An isoleucine on one of the target's helices lies at the center of this binding site, with a tyrosine and an alanine just before it in the chain and charged residues farther out. The target is a putative host cell surface-exposed lipoprotein from Mycobacteriaceae, containing an Ltp-like helix-turn-helix domain, and the binder is a 122-residue nanobody. Every structure and outcome here is a computed prediction, and none rests on a binding measurement.

Target sequence: MSPASQQNAVRKAQEYLAISAFSRSGLIGQLEYEGFSTADATFAVDSITVDWNEQAVEKAQEYLSISAFSPQGLVEQLEYEGFTPSQAAYGVSIAYQ

Starting nanobody: QVQLQESGGGLVQAGGSLRLSCAASGTIISLNPAGWYRQAPGKERELVASIKISGRTNYADSVKGRFTISRDNAKNTVYLQMNSLKPEDTAVYYCAVLTMDPETGYYLYLYWGQGTQVTVSS

Computed backbone of the complex, before any changes:
Amino acid sequence: MSPASQQNAVRKAQEYLAISAFSRSGLIGQLEYEGFSTADATFAVDSITVDWNEQAVEKAQEYLSISAFSPQGLVEQLEYEGFTPSQAAYGVSIAYQ
Amino acid sequence: QVQLQESGGGLVQAGGSLRLSCAASGTIISLNPAGWYRQAPGKERELVASIKISGRTNYADSVKGRFTISRDNAKNTVYLQMNSLKPEDTAVYYCAVLTMDPETGYYLYLYWGQGTQVTVSS
């Protein structure tokens, strides 16, 4: 893997995070969709300091701004997005009124 | 097919104002995060402002207090009001929208406009 490919993966990950929230596995998958290897995508995401619990909060808030969810329904949606069960539960506990 | 068309760029004196517009088709602005990025010659593209689905906004420190992002959902358009412009704001400005790729229905893709040039003379 080349330094240029790793640097570009980091920049692309930062572009995604600047505009929206992602789970760790979702962001890795997003970089793979862009054409980065799994190794470069994983390296890039793990090299950026990210609070994945806060990402879950932000994603939960996005969902609540466009639709009504039960607390359990929102937890399930966050898990579908790739958040761990604990991250999803945390995100909903903060975002849900 | 998602398409973004920027307009409103141009040449302006320092201290002046410009309003950039980004008309979207193939996606609904109110249901997707949007933002403005800029790239000066020889520099990396950087976020200038973003607006979340909720309406919450974020700004780069260098533009905070001078620039305002907004949207008009009826016109499916995102705006960037740029006040107190400085020569350092000279760049190509790009509109971006993060939305679902219609072919996969699974992954998000960051769609970009063509860019509009903003030049601030001293």
């Amino acid at each position: 893997m080349s330094p240029a490919s790793q640097q570009n993966a980091v920049r692309k990950a930062q572009e995604y995070l600047a505009i929206s929230a992602f789970s760790r596995s979702g962001l890795i998958g997003q970089l793979e969709y862009e054409g980065f290897s799994t190794a470069d995508a994983t390296f890039a995401v793990d090299s950026i300091t990210v609070d994945w619990n806060e990402q879950a909060v932000e994603k939960a808030q996005e969902y609540l701004s466009i639709s009504a969810f039960s607390p359990q329904g929102l937890v399930e949606q966050l898990e579908y997005e790739g958040f761990t069960p604990s991250q999803a539960a945390y995100g909903v506990s903060i975002a849900y009124q | 097919q998602v398409q973004l068309q920027e307009s409103g760029g141009g040449l302006v004196q320092a201290g002046g104002s410009l309003r950039l517009s980004c008309a979207a088709s193939g996606t609904i602005i109110s249901l997707n995060p949007a933002g403005w990025y800029r790239q000066a010659p020889g520099k990396e593209r950087e976020l200038v402002a973003s607006i979340k689905i909720s309406g919450r906004t974020n700004y780069a420190d260098s533009v905070k207090g001078r620039f305002t992002i907004s949207r008009d959902n009826a016109k499916n358009t995102v705006y960037l009001q740029m006040n107190s412009l400085k020569p350092e704001d000279t760049a190509v400005y790009y509109c971006a929208v993060l939305t679902m790729d219609p072919e996969t229905g699974y992954y998000l893709y960051l769609y970009w406009g063509q860019g509009t040039q903003v030049t601030v003379s001293s």

Residues are numbered sequentially along each chain, without an antibody numbering scheme. The central isoleucine is target I19, which the starting binder meets with P33 from CDR1 and with L98 and L110 from CDR3. Elsewhere, CDR3 lies against target Y33, CDR2 reaches target E58, and the framework faces target R11 and E15. Each candidate mutates the binder and is compared with the parent sequence, the best design up to that point.

## Candidate 1: Y109R

Y109R, in CDR3, is predicted to improve binding. The original tyrosine rests against target Y33, whereas the arginine donates a hydrogen bond to it. A long, flexible polar side chain may suit this spot better than a second ring. R109 enters the parent sequence.

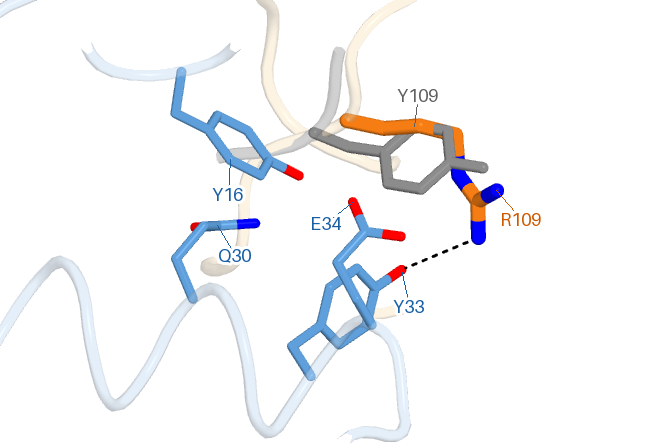
Y109R beside target Y16, Q30, Y33 and E34, with the old side chain in gray, the new one in orange and target residues in blue. Only one of the repeated predictions is pictured each time, with dashes for its possible hydrogen bonds; only those that persist from model to model count as bonds in the text.

## Candidate 2: A34S + K52M + S54T

With A34S in CDR1 and K52M + S54T in CDR2, the design ranks higher. Methionine keeps the lysine's contacts with target I19 and S20 without bringing a charge against the isoleucine. Serine 54 only grazes target Q61 and S65, but threonine, with its extra methyl group, settles against Q61 and E62. Binder residue 34 stays at the fringe of target I19, and binder P33 loses touch with target S20. The CDR2 changes offer plausible explanations, though neither is tested alone. All three mutations are kept.

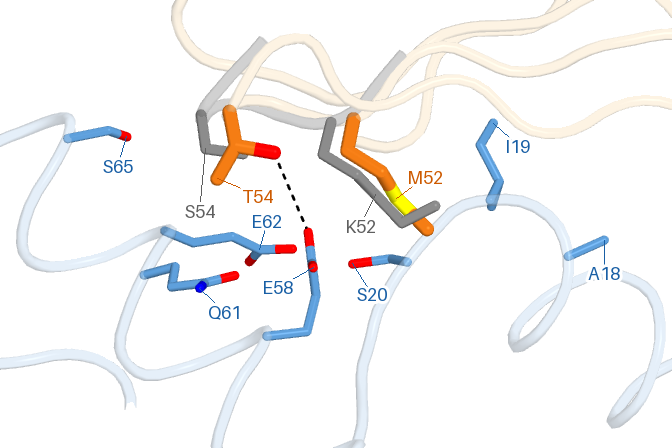
K52M and S54T with target A18, I19, S20, E58, Q61, E62 and S65.

## Candidate 3: I53V + T104N

The pair I53V + T104N ranks better than its parent. In CDR2, the shorter valine retains the contact with target E62 but gives up the one with I66. In CDR3, asparagine lies against target Y33 as threonine did, while binder R109 loses its hydrogen bond to that residue. These contacts do not account for the gain. Both mutations carry forward.

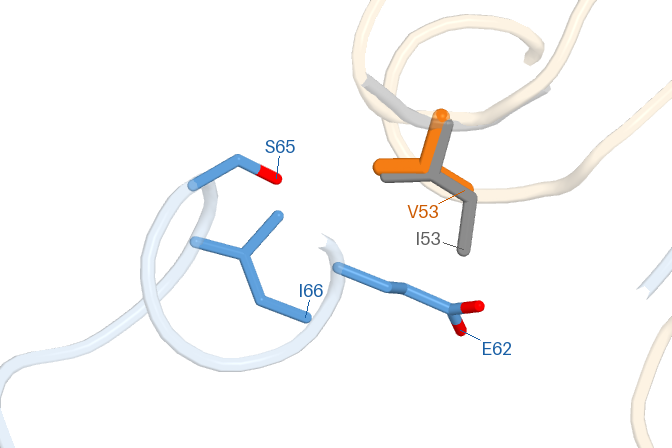
I53V near target E62, S65 and I66.

## Candidate 4: L110E

Predicted binding improves with L110E in CDR3. The leucine touches target I19, whereas the glutamate forms a salt bridge with target K12, at the price of sitting near the like-charged target E34.

The surrounding interface adjusts. Binder R45 gains a backbone hydrogen bond to target R11, L47 moves from target A18 to E15, and M52 reaches target E58. Binder Y37 loses its hydrogen bond to the target E15 backbone, and L98 leaves target F22. The new charge pair probably outweighs the losses, and E110 joins the parent sequence.

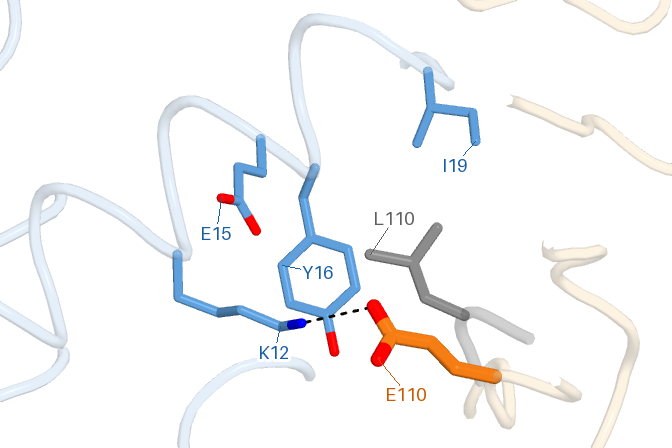
L110E with target K12, E15, Y16 and I19.

## Candidate 5: Y107K

Y107K leaves the ranking about the same. This CDR3 tyrosine covers target G29, Q30 and Y33, and lysine reaches the same residues, presumably with its methylene chain. Binder E110 also gains a hydrogen bond to target Y16. An aromatic ring appears dispensable at 107, but with no clear gain the parent keeps its tyrosine.

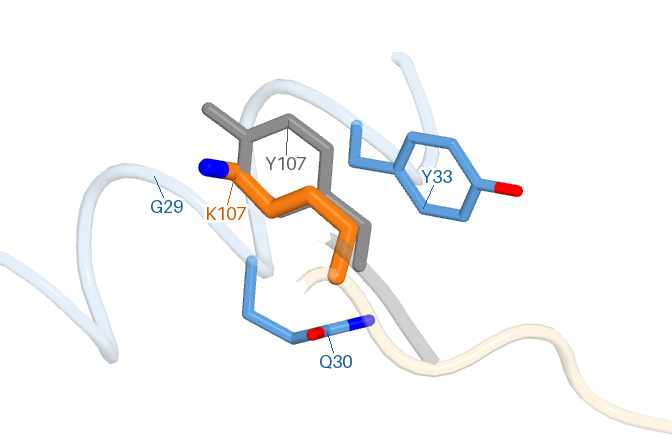
Y107K against target G29, Q30 and Y33.

## Candidate 6: S34K + Y107M + E110W

The combination S34K + Y107M + E110W ranks far lower. Tryptophan 110 contacts target E15, Y16 and I19 and hydrogen-bonds to Y16, but the salt bridge with K12 is gone. Methionine 107 no longer covers target G29, and lysine 34 merely brushes target I19. Binder L98 loses target I19, and L47 loses target E15. Crowding around the central isoleucine and the missing charge pair may both contribute. The parent is unchanged.

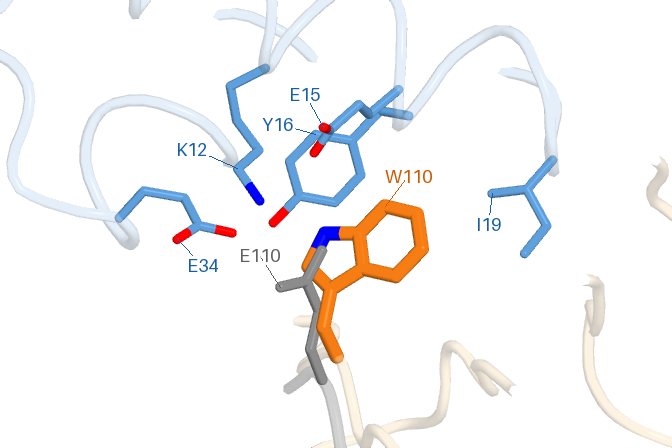
E110W among target K12, E15, Y16, I19 and E34.

## Candidate 7: S50T + R56V + Y106W

S50T + R56V + Y106W is predicted to impair binding. In CDR2, threonine 50 preserves the serine's hydrogen bond to the target A18 backbone and its contact with I19. In CDR3, tryptophan 106 adds a hydrogen bond to target Y80 and a contact with E81. Valine 56, however, cannot replace the arginine's salt bridge with target E58, and binder M52 and T54 also lose hold of that glutamate. Its release is the likeliest cost, and the mutations are dropped.

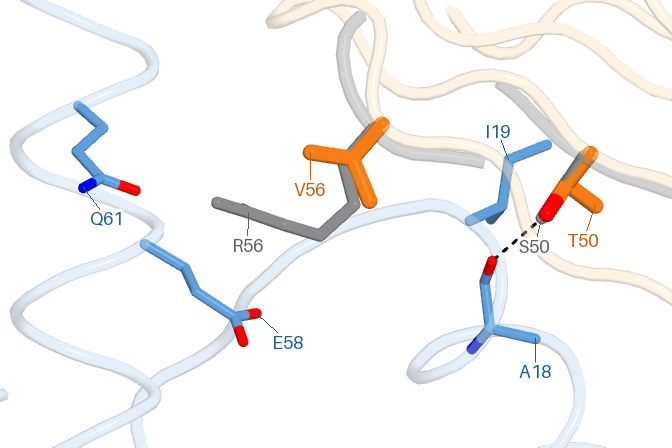
S50T and R56V with target A18, I19, E58 and Q61.

## Candidate 8: L31I + G105P

L31I + G105P ranks higher. In CDR1, isoleucine continues the leucine's hydrophobic contact with target I66. Position 105 in CDR3 has no lasting contact with the target as either glycine or proline. Proline may stiffen the loop in a useful shape, but the contacts themselves leave the gain unexplained. The parent takes both mutations.

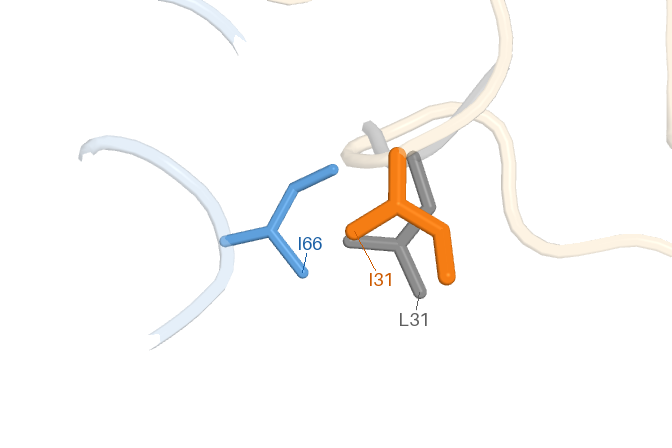
L31I beside target I66.

## Candidate 9: S34F + D101V

With S34F + D101V, the design ranks worse. Valine 101 in CDR3 still touches target Y33 but cannot accept a hydrogen bond from it as aspartate does. Binder R109 regains its bond to that tyrosine, while N104 slips off it and Y107 leaves target Q30. Phenylalanine 34, despite its size, remains only marginally in contact with target I19. The lost aspartate bond is a reasonable suspect, although the two effects cannot be separated. Neither mutation is kept.

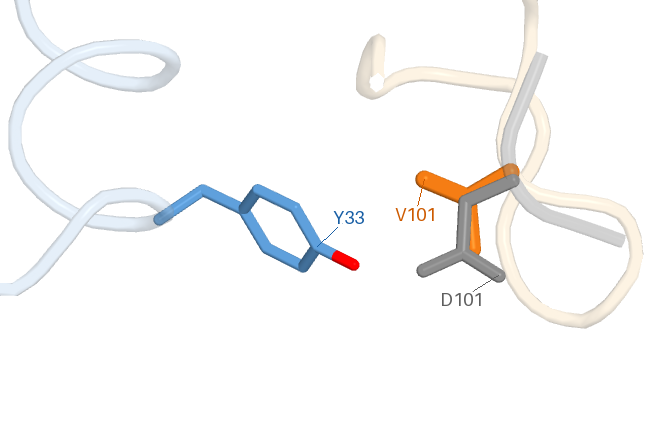
D101V next to target Y33.

## Candidate 10: D101W

On its own, D101W ranks far worse. The tryptophan abandons target Y33 and lies against target Y63 and I66 instead, and binder N104 also loses target Y33. New contacts from binder L108 to target Q30 and from E110 to target Y16 do not compensate. Together with the valine result, this suggests that position 101 needs a small hydrogen-bond acceptor, and the aspartate stays.

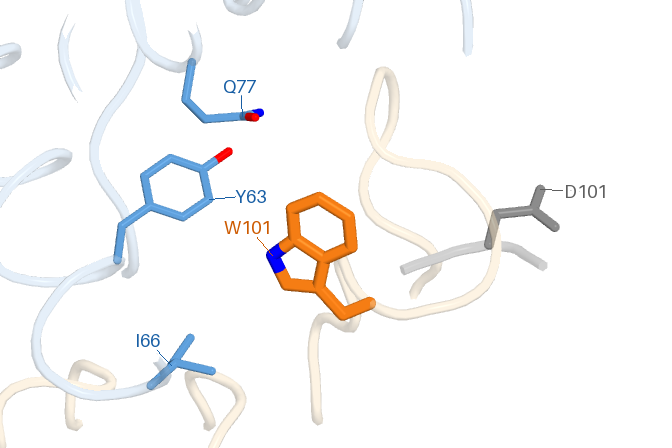
D101W with target Y63, I66 and Q77, the old binder overlaid on the new pose.

## Candidate 11: T99Q + M100P

T99Q + M100P is predicted to improve binding. Neither CDR3 position makes a persistent contact with the target, before or after mutation. Elsewhere, binder N58 comes to rest against target A18, and N104 leaves target Y33. Any benefit is probably indirect, perhaps through proline restricting the backbone next to binder D101. Both mutations pass into the parent sequence.

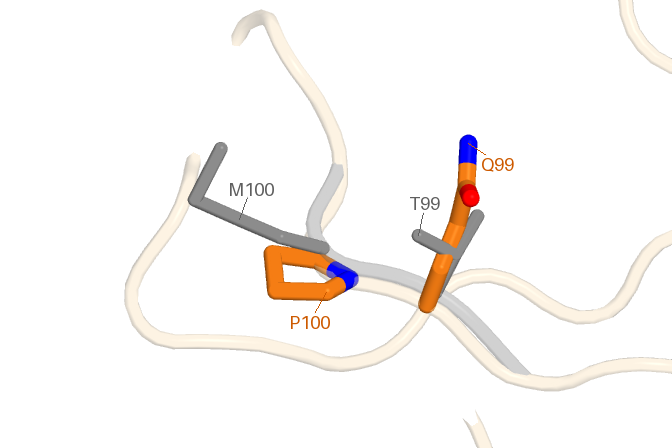
T99Q and M100P, with no target residue near enough to be drawn.

## Candidate 12: P33I + V53L

The ranking falls far lower with P33I + V53L. Isoleucine 33 touches target I19 as the proline does, and leucine 53 touches target E62 and I66, both of which the valine reaches in the current parent. The losses lie elsewhere: binder I31 leaves target I66, L47 leaves target E15, and Y106 leaves target E81. Removing the CDR1 proline or reshaping residue 53 may disturb how the loops sit. The parent stands.

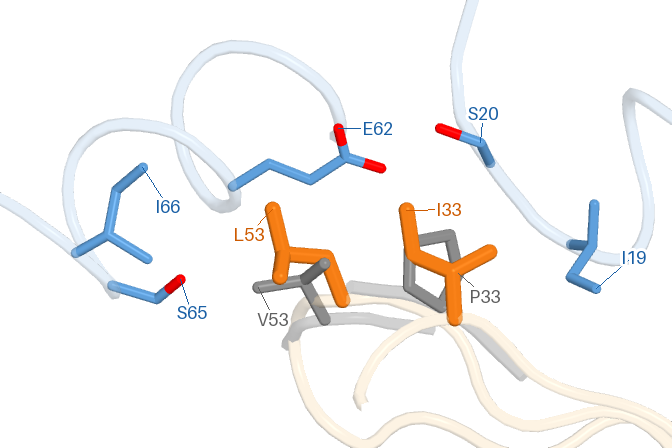
P33I and V53L with target I19, S20, E62, S65 and I66.

## Candidate 13: T54S + L108I

T54S + L108I ranks lower. Serine 54 keeps the hydrogen bond that threonine now makes to target E58, but loses its close fit against E58, Q61 and E62. In CDR3, isoleucine 108 keeps the backbone hydrogen bond to target Q30, but its side chain lies against Q30 rather than F22. Binder Y106 also loses its hold on target E81. Each mutation sacrifices some packing, so either could be responsible, and both are discarded.

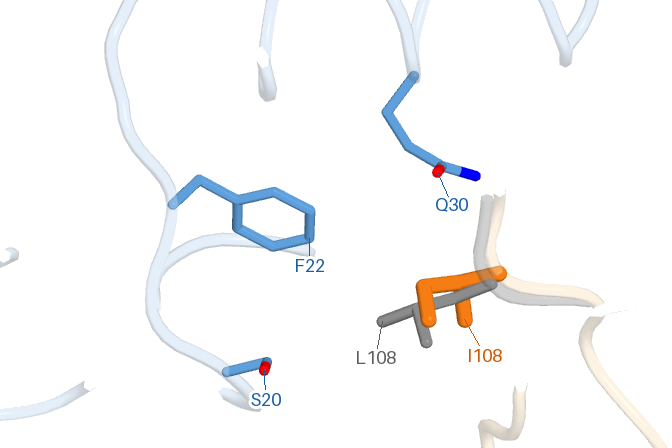
L108I near target S20, F22 and Q30.

## Candidate 14: N58W + E110L

Binding is predicted to suffer with N58W + E110L. In CDR2, tryptophan still touches target A18 but lacks the asparagine's hydrogen bond to its backbone. Leucine 110 gives up the salt bridge with target K12 for a faint contact with I19. Binder Y106 and Y107 also lose target E81 and Q30, respectively. The result agrees with the earlier preference for glutamate over leucine at 110, though N58W may share the cost. The parent is retained.

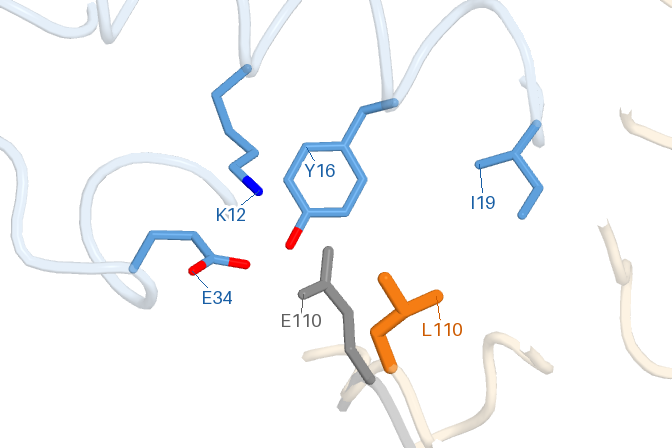
E110L with target K12, Y16, I19 and E34.

## Candidate 15: R56N + N58L

The CDR2 pair R56N + N58L ranks worse. Asparagine 56, shorter and neutral, loses the salt bridge with target E58, and binder M52 and T54 again let go of that residue. Leucine 58 touches target A18 but has no polar group to offer its backbone. Binder R45 gains a salt bridge with target E15, though E110 now lies near that same negative charge. The missing polar links in CDR2 probably explain the decline, and the mutations are not adopted.

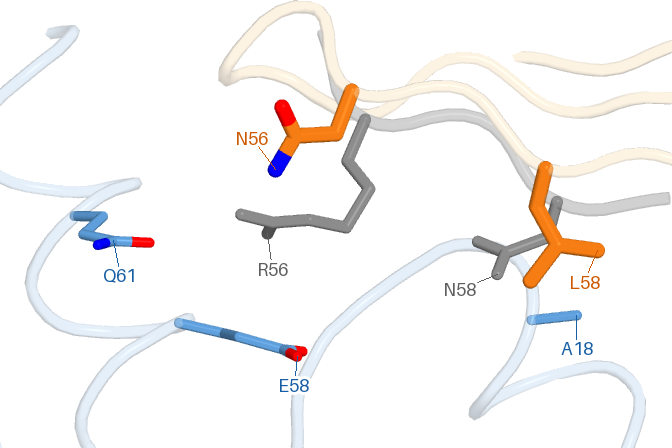
R56N and N58L with target A18, E58 and Q61.

## Candidate 16: S50R + L108I

S50R + L108I ranks far lower. The complex cannot be modelled reliably, so no new contacts can be assigned. In the parent, binder S50 sits against target I19 and bonds to the A18 backbone, while binder L108 meets target F22 and Q30. Since L108I is compatible with a defined complex in candidate 13, an arginine too large for the serine's space is the likelier cause. The parent remains as it is.

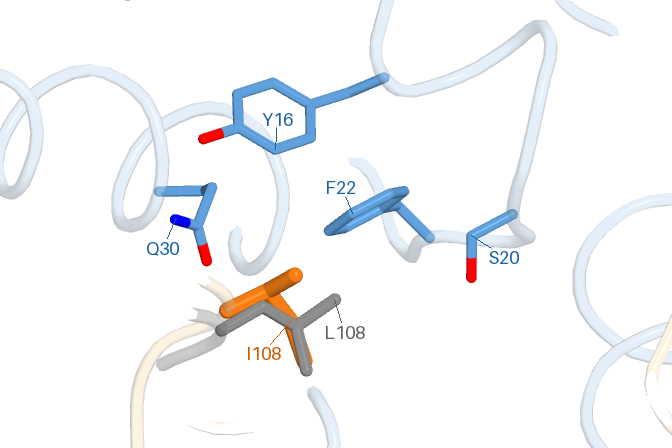
L108I with target Y16, S20, F22 and Q30.

## Candidate 17: T54K + L108I

T54K + L108I is predicted to impair binding severely. Despite the acidic residues nearby, lysine 54 forms no salt bridge. It hydrogen-bonds to target Q61 and loses the threonine's contacts with target E58 and E62. Isoleucine 108 again misses target F22, and binder Y106 and Y107 lose contact with target E81 and Q30. The drop exceeds that with T54S + L108I, which suggests that lysine fits position 54 less well than serine. Neither mutation is kept.

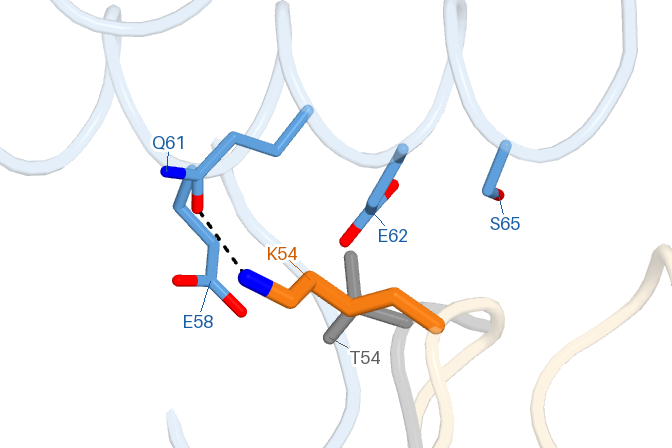
T54K among target E58, Q61, E62 and S65.

## Candidate 18: R56K

R56K makes no appreciable difference to the ranking. Lysine preserves the salt bridge with target E58, although binder M52 and T54 lose their contacts with that residue. Those same losses accompany valine and asparagine at 56, so the positive charge appears to matter more than these neighboring contacts. The parent keeps its arginine.

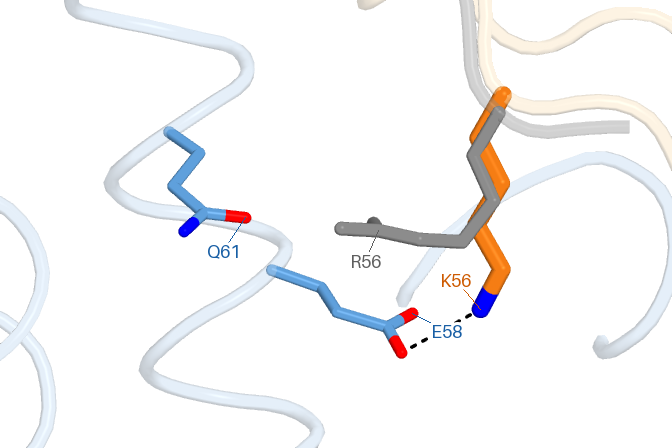
R56K beside target E58 and Q61.

## Candidate 19: S34R + E110S

With S34R + E110S, the design ranks far worse. Serine 110 only skims target Y16 and offers no charge to K12, while arginine 34 gains nothing beyond the serine's marginal contact with target I19. Binder L47, V53 and N58 lose contact with target E15, I66 and A18, respectively, and new contacts from N104 to target Y33 and Y106 to the target Y80 backbone do not make up for it. The lost salt bridge and the bulk at 34 may both count. The mutations are rejected.

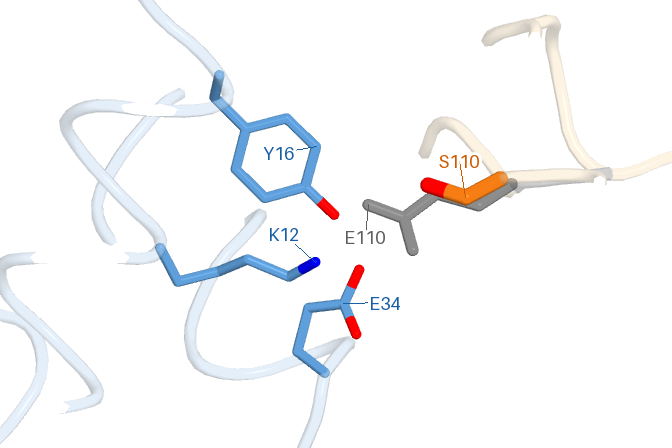
E110S with target K12, Y16 and E34.

## What the target asks of a binder

The best design is candidate 11, which carries L31I + A34S + K52M + I53V + S54T + T99Q + M100P + T104N + G105P + Y109R + L110E. It ranks far higher than the starting nanobody, and its interface is predicted with confidence.

Final nanobody: QVQLQESGGGLVQAGGSLRLSCAASGTIISINPSGWYRQAPGKERELVASIMVTGRTNYADSVKGRFTISRDNAKNTVYLQMNSLKPEDTAVYYCAVLQPDPENPYYLREYWGQGTQVTVSS

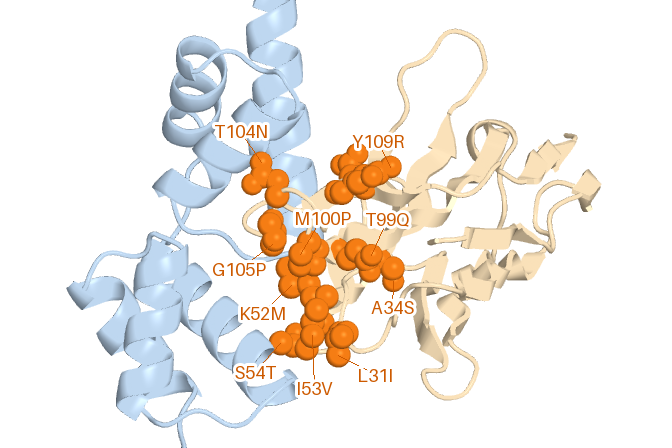
The final complex, with the target in pale blue, the binder in pale orange and the side chains that differ from the start as orange spheres.

The predictions favor a nonpolar center flanked by matched charges. Binder P33, M52 and L98 surround target I19, while I31 and V53 meet target I66 and L108 meets target F22. Around them, the favored design pairs a glutamate at 110 with target K12, an arginine at 56 with target E58, and framework E44 with target R11. Lysine serves about equally well at 56.

Compact polar side chains are favored for the hydrogen bonds: binder D101 to target Y33, T54 to target E58, and S50 and N58 to the target A18 backbone. Binder Y106 and Y107 cover the patches around target Y80 and Q30, with lysine also tolerated at 107. Prolines at 100 and 105 accompany predicted gains without engaging the target, possibly by shaping CDR3.

The clearest things to avoid, because single mutations support them, are tryptophan at 101 and leucine in place of glutamate at 110. On the weaker evidence of combined mutations, the predictions also disfavor large residues at 34 and 50, a neutral residue at 56, hydrophobic residues at 58, lysine at 54, isoleucine at 108, and the pairing of isoleucine at 33 with leucine at 53.